# An antibody Fv against the sheet face of a cyanobacterial ferredoxin

A methionine sits in the middle of this site, on a strand where the binder's second heavy-chain loop gathers around it. It belongs to the target, a 2Fe-2S ferredoxin from Cyanophyceae, and the binder is an antibody Fv.

Target sequence: MQLFDNMSYPQKRFVMVCQHSSCSVQGASELLLAWQTAALPEDVIVMTSGCQGQCSTSPTVRIIPEETWYCRVKPEDVSQIVEEHLKNGQPVERLLHPRIHAQ

Starting Fv: VH: EVQLVQSGAEVKKPGSSVKVSCKASGGITEYDLDSWVRQAPGQGLEWMGGILPFYDTTNYAQKFQGRVTITADESTSTAYMELSSLRSEDTAVYYCARIDIIEDIIYIWGQGTLVTVSS VL: NFMLTQPHSVSESPGKTVTISCTRSSGKIGRFYVYWYQQRPGSAPTTVIYRTNETPSGVPDRFSGSIDSSSNSASLTISGLKTEDEADYYCQSYKGTPDPYVFGGGTKLTVL

The predicted pose of the binder on its target:
């Protein structure tokens, strides 16, 4: 895989922050604001999403195209995700979706 | 081949809302953003926001946050943009457009919908 | 945030060459692709340049795009101007969150 890694395609990452009312969580607007004001890498776009089918693990944050799913994300978790995962490639294991990312 | 066909022109009073539709005639990929761009008379292009129907995911331009709602109806291949609390400066032609979010290119445009806001 | 600044208007004679600039106010222009759209009066825009210097199928080769790092600008160049090239031209580039898609102010090209 020498000439071909995740950085060759796609170029960008999309952080989808769930705002769906049926998965509703207190502080959903505060979580989105934390993402929108974070010091993100230039290749990261924040988007809001509807139901991703994972309401029991809300607030859900899904990162595409890599398909990393974080559960029960609070505004205070955003800086750790940015620094460890988005900047340094190390997923924040305590927040990983237990069924999608089962070990 | 994809075509985007929009609803007809509308005249609105200040303070009201408008909902513009955009029907697509072709398929969509998971990275196609159904988006909206407006153009005030004699002015340039301004991106308003979009939806990724495959992911049920939206992004709204900061200027329009709180006033714009973009939805998609997959059964009819139709996207909708609703703009509330209309002001005279919202008078514009509203285009739907598909953006490939990986390439950041707008590769197809609707014909435009003139919305006039006057008292 | 950044802006893309274009001249308000340019004019040139048929058969000649015109260049329309698109200057980025912050961040390096060459880090992201630049796109160019042509809009004729009463019509929706159409793409004439993508990925900074590539032309879509059906767009004449006399349309070309380039980057100038020293002025932090992109350029659309139209050679062998035809009267049908008279239109408004918009550059567009990526900005990032929250407003990822930025357009230049537009340039009216007159072919005299």
């Amino acid at each position: 895989m020498q000439l071909f890694d995740n950085m060759s395609y796609p170029q960008k990452r999309f952080v989808m922050v769930c705002q769906h009312s049926s998965c509703s969580v207190q502080g959903a607007s505060e979580l989105l604001l934390a993402w929108q004001t974070a010091a993100l890498p230039e290749d990261v776009i924040v988007m809001t999403s509807g139901c991703q089918g994972q309401c029991s693990t809300s607030p859900t944050v899904r990162i595409i195209p890599e398909e990393t799913w974080y559960c029960r994300v609070k505004p205070e978790d955003v800086s750790q995700i940015v620094e460890e995962h988005l900047k340094n490639g190390q997923p924040v294991e305590r927040l990983l979706h237990p069924r999608i990312h089962a070990q | 081949e994809v075509q985007l066909v929009q609803s007809g022109a509308e005249v609105k009073k200040p303070g009201s809302s408008v909902k513009v539709s955009c029907k697509a005639s072709g398929g969509i990929t998971e990275y196609d953003l159904d988006s909206w761009v407006r153009q005030a008379p004699g002015q340039g292009l301004e991106w308003m926001g979009g939806i990724l129907p495959f992911y049920d995911t939206t992004n709204y331009a900061q200027k329009f946050q709180g006033r714009v709602t973009i939805t998609a109806d997959e059964s009819t291949s139709t996207a909708y943009m609703e703009l509330s609390s209309l002001r005279s400066e919202d008078t514009a032609v509203y285009y739907c457009a598909r953006i490939d979010i990986i390439e950041d290119i707008i590769y197809i445009w609707g014909q435009g919908t003139l919305v006039t806001v006057s008292s | 945030n950044f802006m893309l600044t274009q001249p308000h208007s340019v004019s040139e004679s048929p058969g000649k060459t015109v260049t329309i600039s698109c200057t980025r106010s912050s961040g390096k222009i060459g880090r992201f692709y630049v796109y160019w759209y042509q809009q004729r009066p009463g019509s929706a825009p159409t793409t004439v340049i993508y990925r900074t210097n590539e032309t879509p199928s059906g767009v004449p080769d006399r349309f070309s795009g380039s980057i100038d790092s020293s002025s932090n600008s992109a350029s659309l160049t139209i050679s062998g101007l035809k009267t049908e090239d008279e239109a408004d031209y918009y550059c567009q580039s990526y900005k990032g969150t929250p407003d990822p898609y930025v357009f230049g102010g537009g340039t009216k090209l007159t072919v005299l």

Every structure and effect described here is computed by a predictive model, not measured. Binder residues carry HC or LC for the heavy or light chain, and unprefixed residues are the target's. Numbering runs sequentially along each chain, without an antibody scheme. Each trial makes one replacement in the parent, meaning the best design so far.

## The K12 loop and the middle of the sheet

Trial 1 tests HC D104->W in CDR-H3, and the prediction flags a large affinity loss. In the parent, the aspartate lies against target K12 and forms a salt bridge with it. The tryptophan variant cannot be placed reliably on the target, so it has no new contacts to inspect. An indole is bulky and uncharged, and either property could be the trouble beside a lysine.

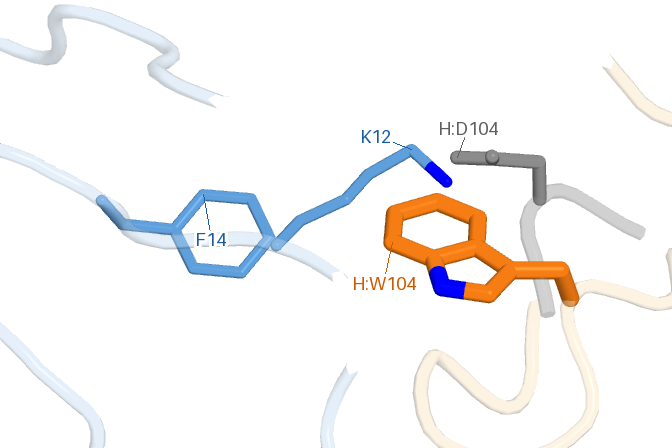
HC D104->W is laid onto the parent's pose near target K12 and F14, with the old side chain gray, the new one orange and target residues blue. In every panel, a dashed line is a polar contact in that particular model; some don't hold up in repeat predictions, and the text doesn't count them.

In trial 2, HC N59->W in CDR-H2 is expected to leave binding about as is. The asparagine rests against target M47, and the tryptophan keeps that contact while reaching I45 as well. Meanwhile LC T97 stops packing against V46. The gain and loss may cancel, so covering more nonpolar surface at one position need not help overall. The parent keeps its asparagine.

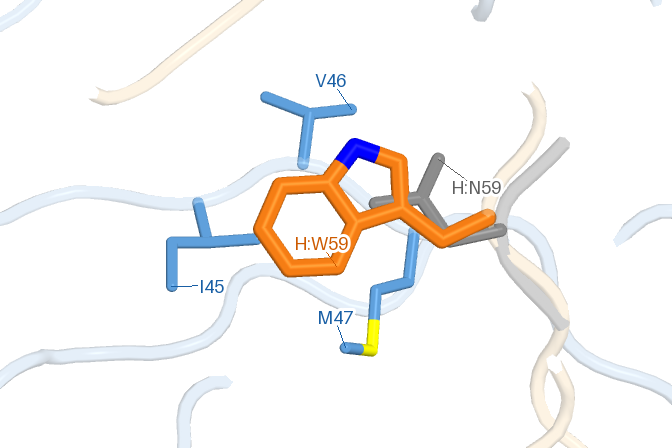
HC N59->W is shown with target I45, V46 and M47.

Trial 3 concerns HC Y55->H, also in CDR-H2: predicted binding worsens. The tyrosine lies across target M16, R62 and I64, while its backbone hydrogen bonds to Q52. With histidine, no trustworthy binding geometry emerges. Its smaller, more polar ring probably covers that patch less well.

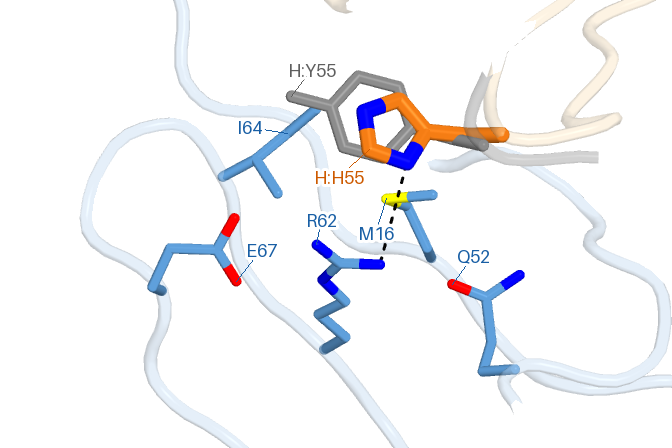
HC Y55->H is shown with target M16, Q52, R62, I64 and E67.

Put simply, HC T57->R in trial 4 is predicted to make this binder stick far less tightly. This CDR-H2 threonine nestles among target M16, M47, T48 and S49. The arginine variant has no dependable placement, and a reasonable inference is that a long, charged side chain cannot fit a space that suits a short one.

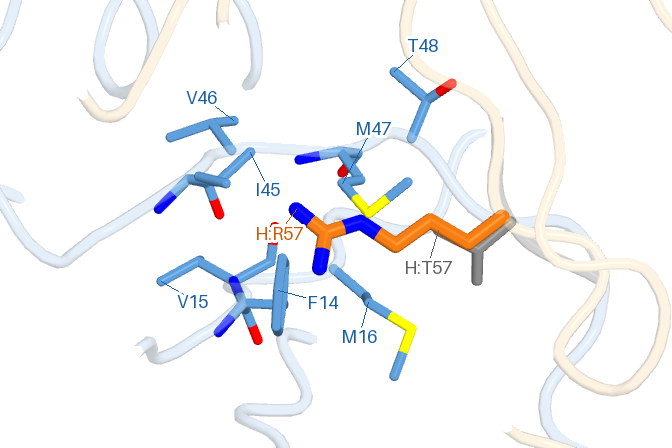
HC T57->R is overlaid on the parent's pose, with target F14 to M16 and I45 to T48.

## The CDR-H3 and CDR-L3 contacts

In trial 5, the binder bearing HC I102->E is modelled to stick about as well as the parent. This CDR-H3 isoleucine only grazes target P10 and K12, whereas the glutamate lies against Q11 and hydrogen bonds to it. Elsewhere, LC T97 trades its hydrogen bond to the V46 backbone for one to the Q36 backbone, and LC Y94 loses contact with I45. A lightly engaged position seems able to accept a charge, but the rearrangement brings no net benefit and is not kept.

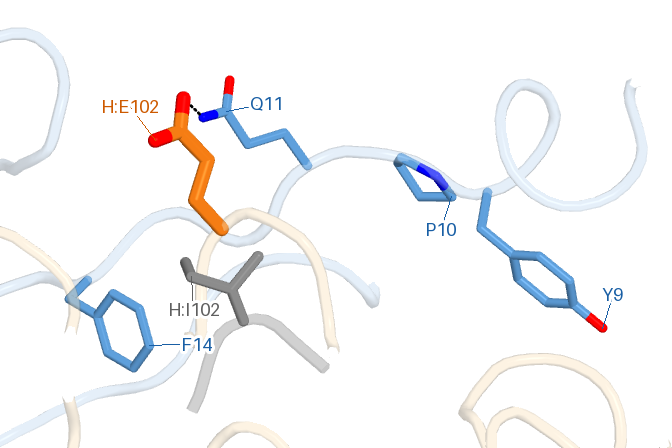
HC I102->E is shown with target Y9, P10, Q11 and F14.

Trial 6 tests LC T97->K in CDR-L3, and the prediction flags little change in affinity. The threonine touches target L40 and V46 and hydrogen bonds to the V46 backbone. Lysine keeps L40 but bonds to the backbone of Q36 and A38 instead, and LC Y94 again loses I45. The longer side chain appears to exchange one attachment for another of similar worth, and the parent stands.

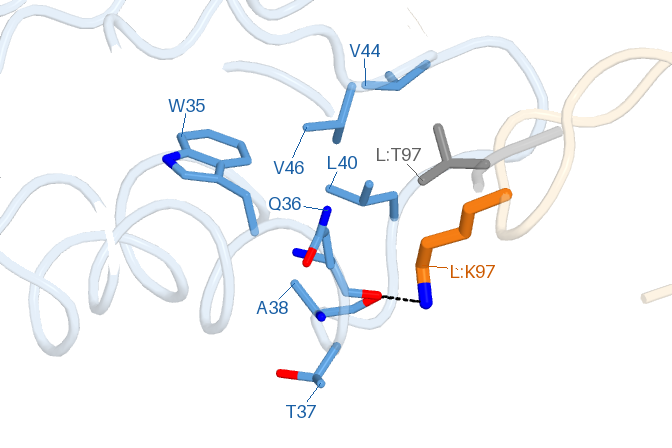
LC T97->K is shown with target residues including Q36, A38, L40 and V46.

In trial 7, HC D104->N is expected to weaken binding greatly. Asparagine is nearly the size and shape of aspartate but cannot make its salt bridge with target K12, and the variant finds no convincing fit. Since a conservative neutral replacement suffers just as a bulky one does, the missing negative charge is the likeliest common cause.

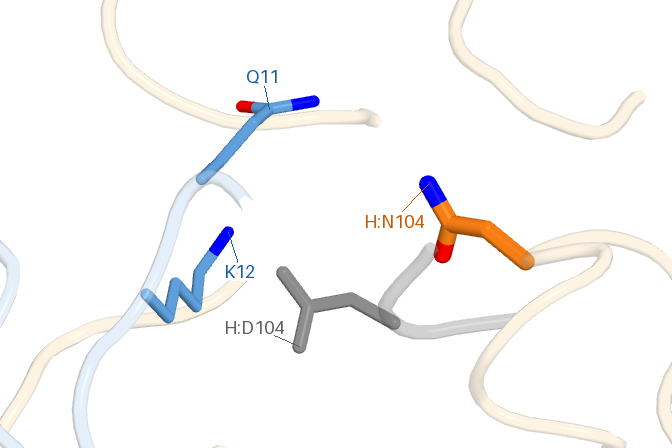
HC D104->N is superimposed on the parent's pose beside target Q11 and K12.

## The nonpolar face of the sheet

Trial 8 concerns HC Y55->E: computed binding worsens. Glutamate could in principle pair with target R62, but it gives up the ring that covers M16, R62 and I64. The resulting complex is too uncertain to show whether such a pair forms. As with histidine, the loss of broad packing is a plausible explanation.

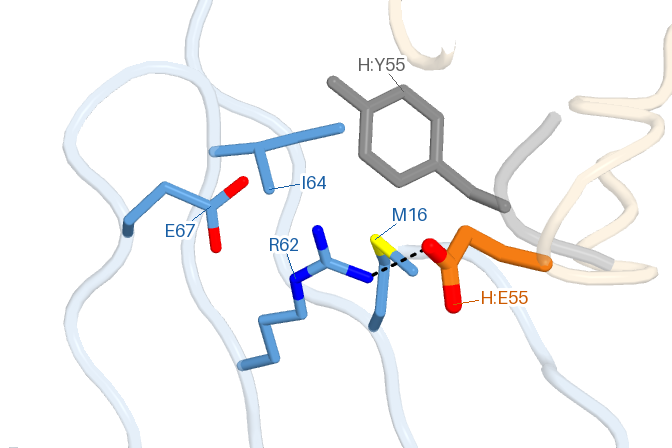
HC Y55->E is shown with target M16, R62, I64 and E67.

Put simply, HC L52->G in trial 9 is predicted to make the binder hold on much less tightly. The CDR-H2 leucine presses against target M47, a good match of nonpolar side chains. Glycine removes that surface and may also loosen the loop. With no reliable placement for the variant, those effects cannot be separated.

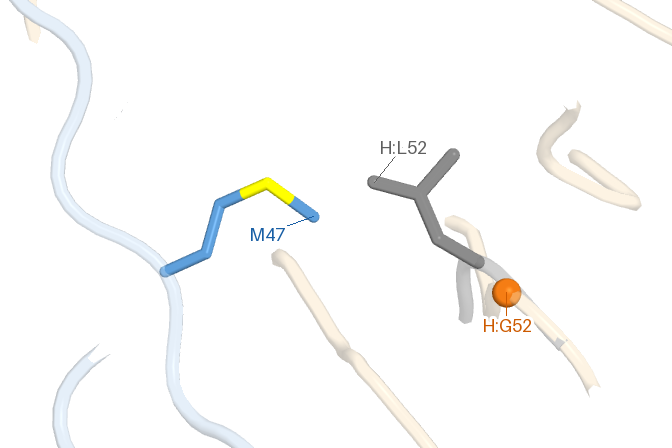
HC L52->G is shown beside target M47.

In trial 10, the binder bearing HC I101->R is modelled to stick far worse than the parent. The CDR-H3 isoleucine sits against the ring of target F14, and the arginine version yields no credible complex. Arginine can stack on aromatic rings, but here its length and the cost of burying its charge probably outweigh that. The parent is still the starting design.

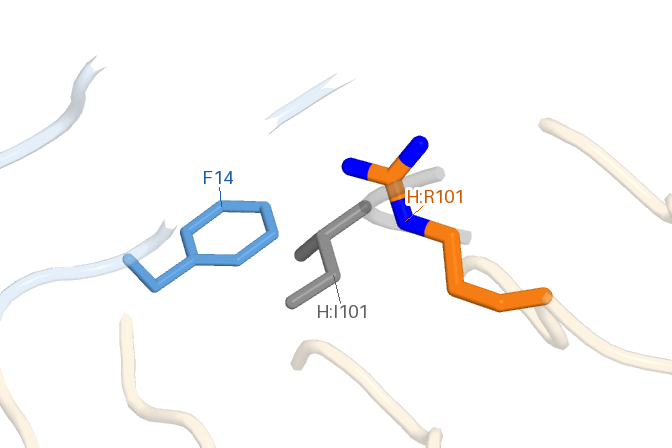
HC I101->R is laid onto the parent's pose next to target F14.

## Along the strand from V44 to S49

Trial 11 tests LC T97->N, and the prediction flags a large affinity gain. Where threonine hydrogen bonds to the backbone of target V46, asparagine bonds to the backbone of both V44 and V46, and its packing moves from L40 and V46 to I45. Elsewhere, HC Y31 picks up P65 and HC T57 lets go of T48.

A side-chain amide presents a donor and an acceptor together, which suits the exposed NH and carbonyl groups of a strand edge. That may be why asparagine helps where lysine, reaching to a different stretch of backbone, does not. LC N97 is carried forward in the new parent.

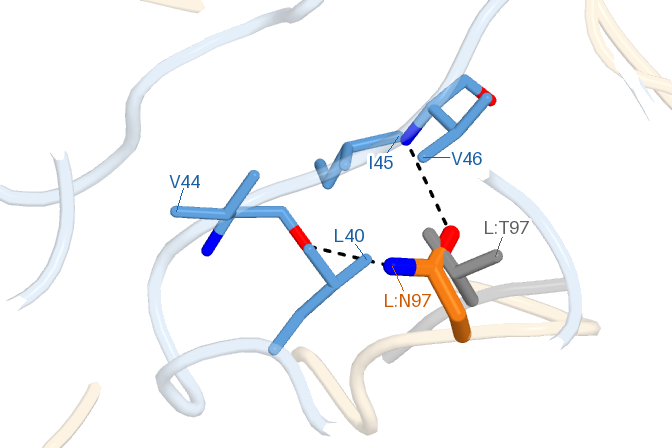
LC T97->N is shown with target L40, V44, I45 and V46.

In trial 12, HC T58->N in CDR-H2 is expected to leave binding essentially unchanged. The threonine pairs backbone to backbone with target T48, and in this parent its hydroxyl also bonds to the T48 backbone. Asparagine retains only the main-chain pairing, which suggests that the hydroxyl contributes little. The replacement is not kept.

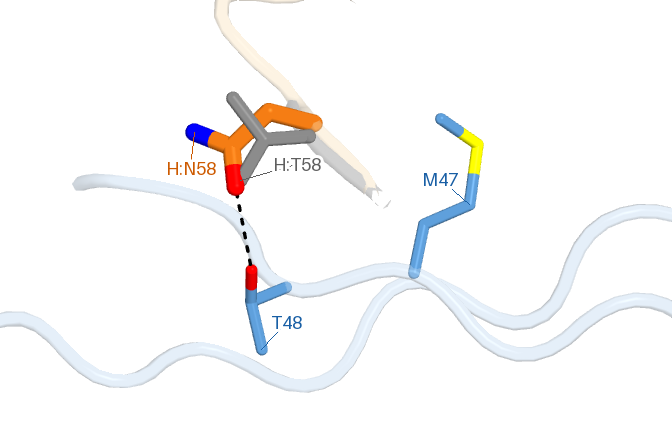
HC T58->N is shown with target M47 and T48.

Trial 13 concerns HC D56->Y in the same loop: predicted binding worsens. Aspartate and tyrosine make the same main-chain hydrogen bond with target G50, just past the end of the strand, so the contacts do not explain the drop. Aspartate often stabilizes tight turns, but such a role here is only a guess.

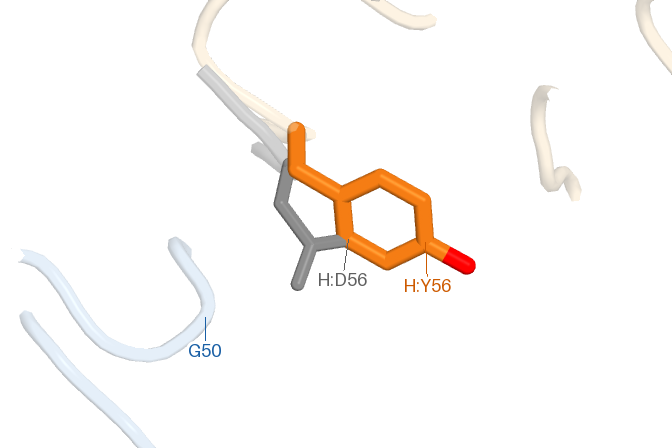
HC D56->Y is shown beside target G50.

Put simply, HC T58->W in trial 14 is predicted to make the binder stick much more tightly. The main-chain pairing with target T48 survives, the hydroxyl's bond goes, and the tryptophan now lies along T48, S49 and G50. The backbone of LC Y33 also gains a hydrogen bond to Q11.

Small target residues leave a shallow surface that a flat indole can approach closely. That added coverage likely explains the gain, since asparagine keeps the same pairing, adds no packing and changes little. HC W58 joins LC N97 in the parent.

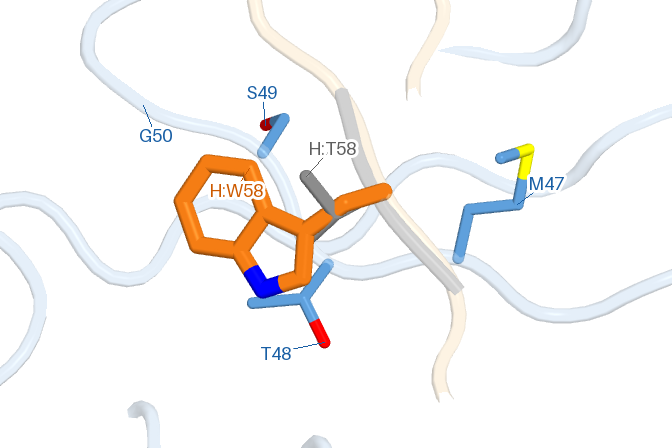
HC T58->W is shown with target M47, T48, S49 and G50.

## Around R62 and F14

In trial 15, the binder bearing HC Y55->Q is modelled to stick far worse than the parent. Glutamine keeps the backbone hydrogen bond to target Q52 and adds a hydrogen bond to R62, but the tyrosine's packing against M16, R62 and I64 is gone. The binder also shifts on the target, and HC I102 loses the contact it has with F14 in this parent. HC E30 moves away from the like-charged E67, yet neither that relief nor the new bond appears to make up for the lost packing.

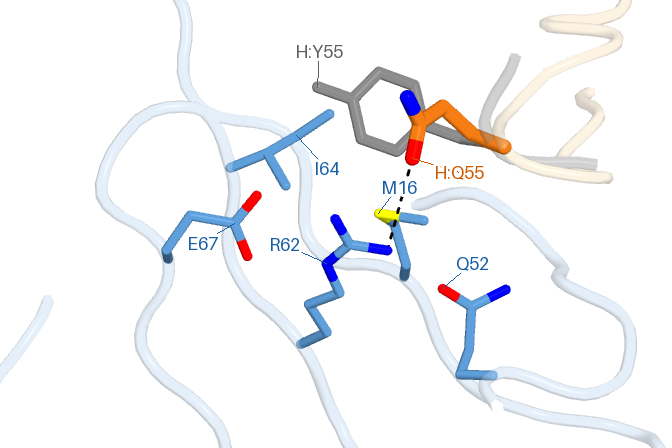
HC Y55->Q is shown with target M16, Q52, R62, I64 and E67.

Trial 16 tests HC I101->V, and the prediction flags no real change in affinity. Both residues touch target F14 and hydrogen bond to K12 through their backbone. Set beside the arginine result, this suggests that the position needs a compact nonpolar group but can spare a carbon. The parent keeps isoleucine.

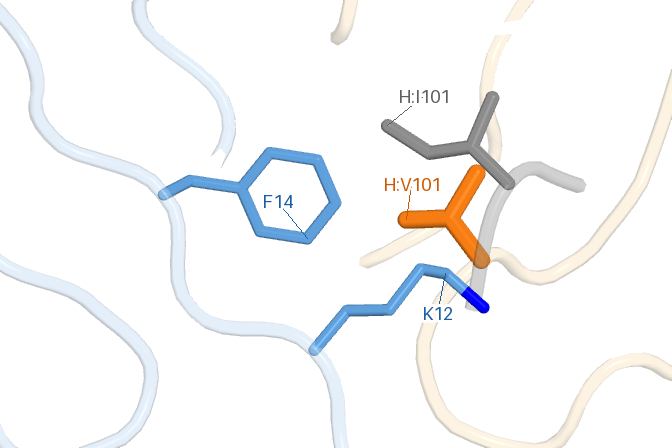
HC I101->V is shown with target K12 and F14.

In trial 17, HC Y55->D is expected to weaken binding greatly. Aspartate forms a salt bridge with target R62 and retains both the M16 contact and the backbone bond to Q52, but it no longer packs against R62 or I64. Histidine, glutamate, glutamine and aspartate all fall short of tyrosine here, so the patch seems to value a large ring above a polar partner for its arginine.

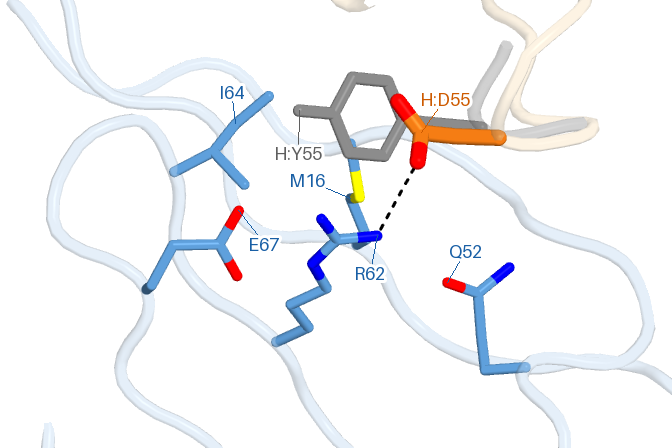
HC Y55->D is shown with target M16, Q52, R62, I64 and E67.

## The interface as a whole

The best design comes from trial 14 and carries LC T97->N and HC T58->W. It is predicted to bind far better than the starting Fv, and its interface is modelled with confidence.

Final Fv: VH: EVQLVQSGAEVKKPGSSVKVSCKASGGITEYDLDSWVRQAPGQGLEWMGGILPFYDTWNYAQKFQGRVTITADESTSTAYMELSSLRSEDTAVYYCARIDIIEDIIYIWGQGTLVTVSS VL: NFMLTQPHSVSESPGKTVTISCTRSSGKIGRFYVYWYQQRPGSAPTTVIYRTNETPSGVPDRFSGSIDSSSNSASLTISGLKTEDEADYYCQSYKGNPDPYVFGGGTKLTVL

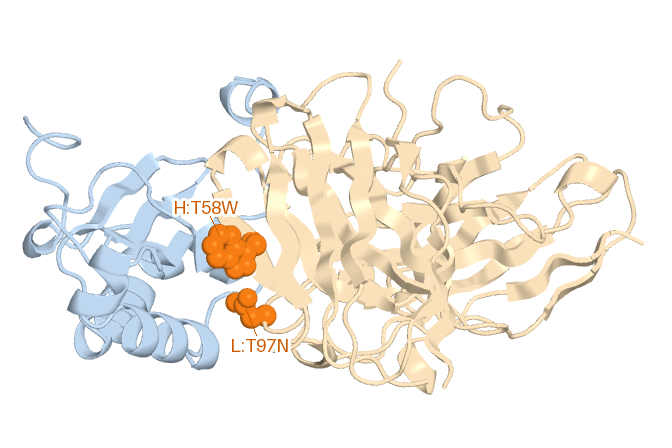
The final complex is shown with the target pale blue, the binder pale orange and the changed side chains, HC W58 and LC N97, as orange spheres.

The predictions favor a binder that grips the V44 to S49 strand at both ends. At one end they favor an asparagine at LC 97, bonding to the backbone of V44 and V46. At the other they favor a tryptophan at HC 58, lying over T48 to G50 while the CDR-H2 main chain pairs with T48 and G50.

Across the sheet, they favor close packing: leucine at HC 52 against M47, a small residue such as threonine at HC 57, tyrosine at HC 55 over M16, R62 and I64, and isoleucine or valine at HC 101 against F14. They also favor a negative charge at HC 104 facing K12, and aspartate over tyrosine at HC 56. HC 59 and HC 102 look more permissive, though each is tested only once, in the starting design.

The changes to avoid, on these predictions, are neutralizing HC 104, stripping the side chain from HC 52, putting arginine at HC 57 or HC 101, and trading the HC 55 tyrosine for a smaller polar residue, even one that gains a hydrogen bond or salt bridge.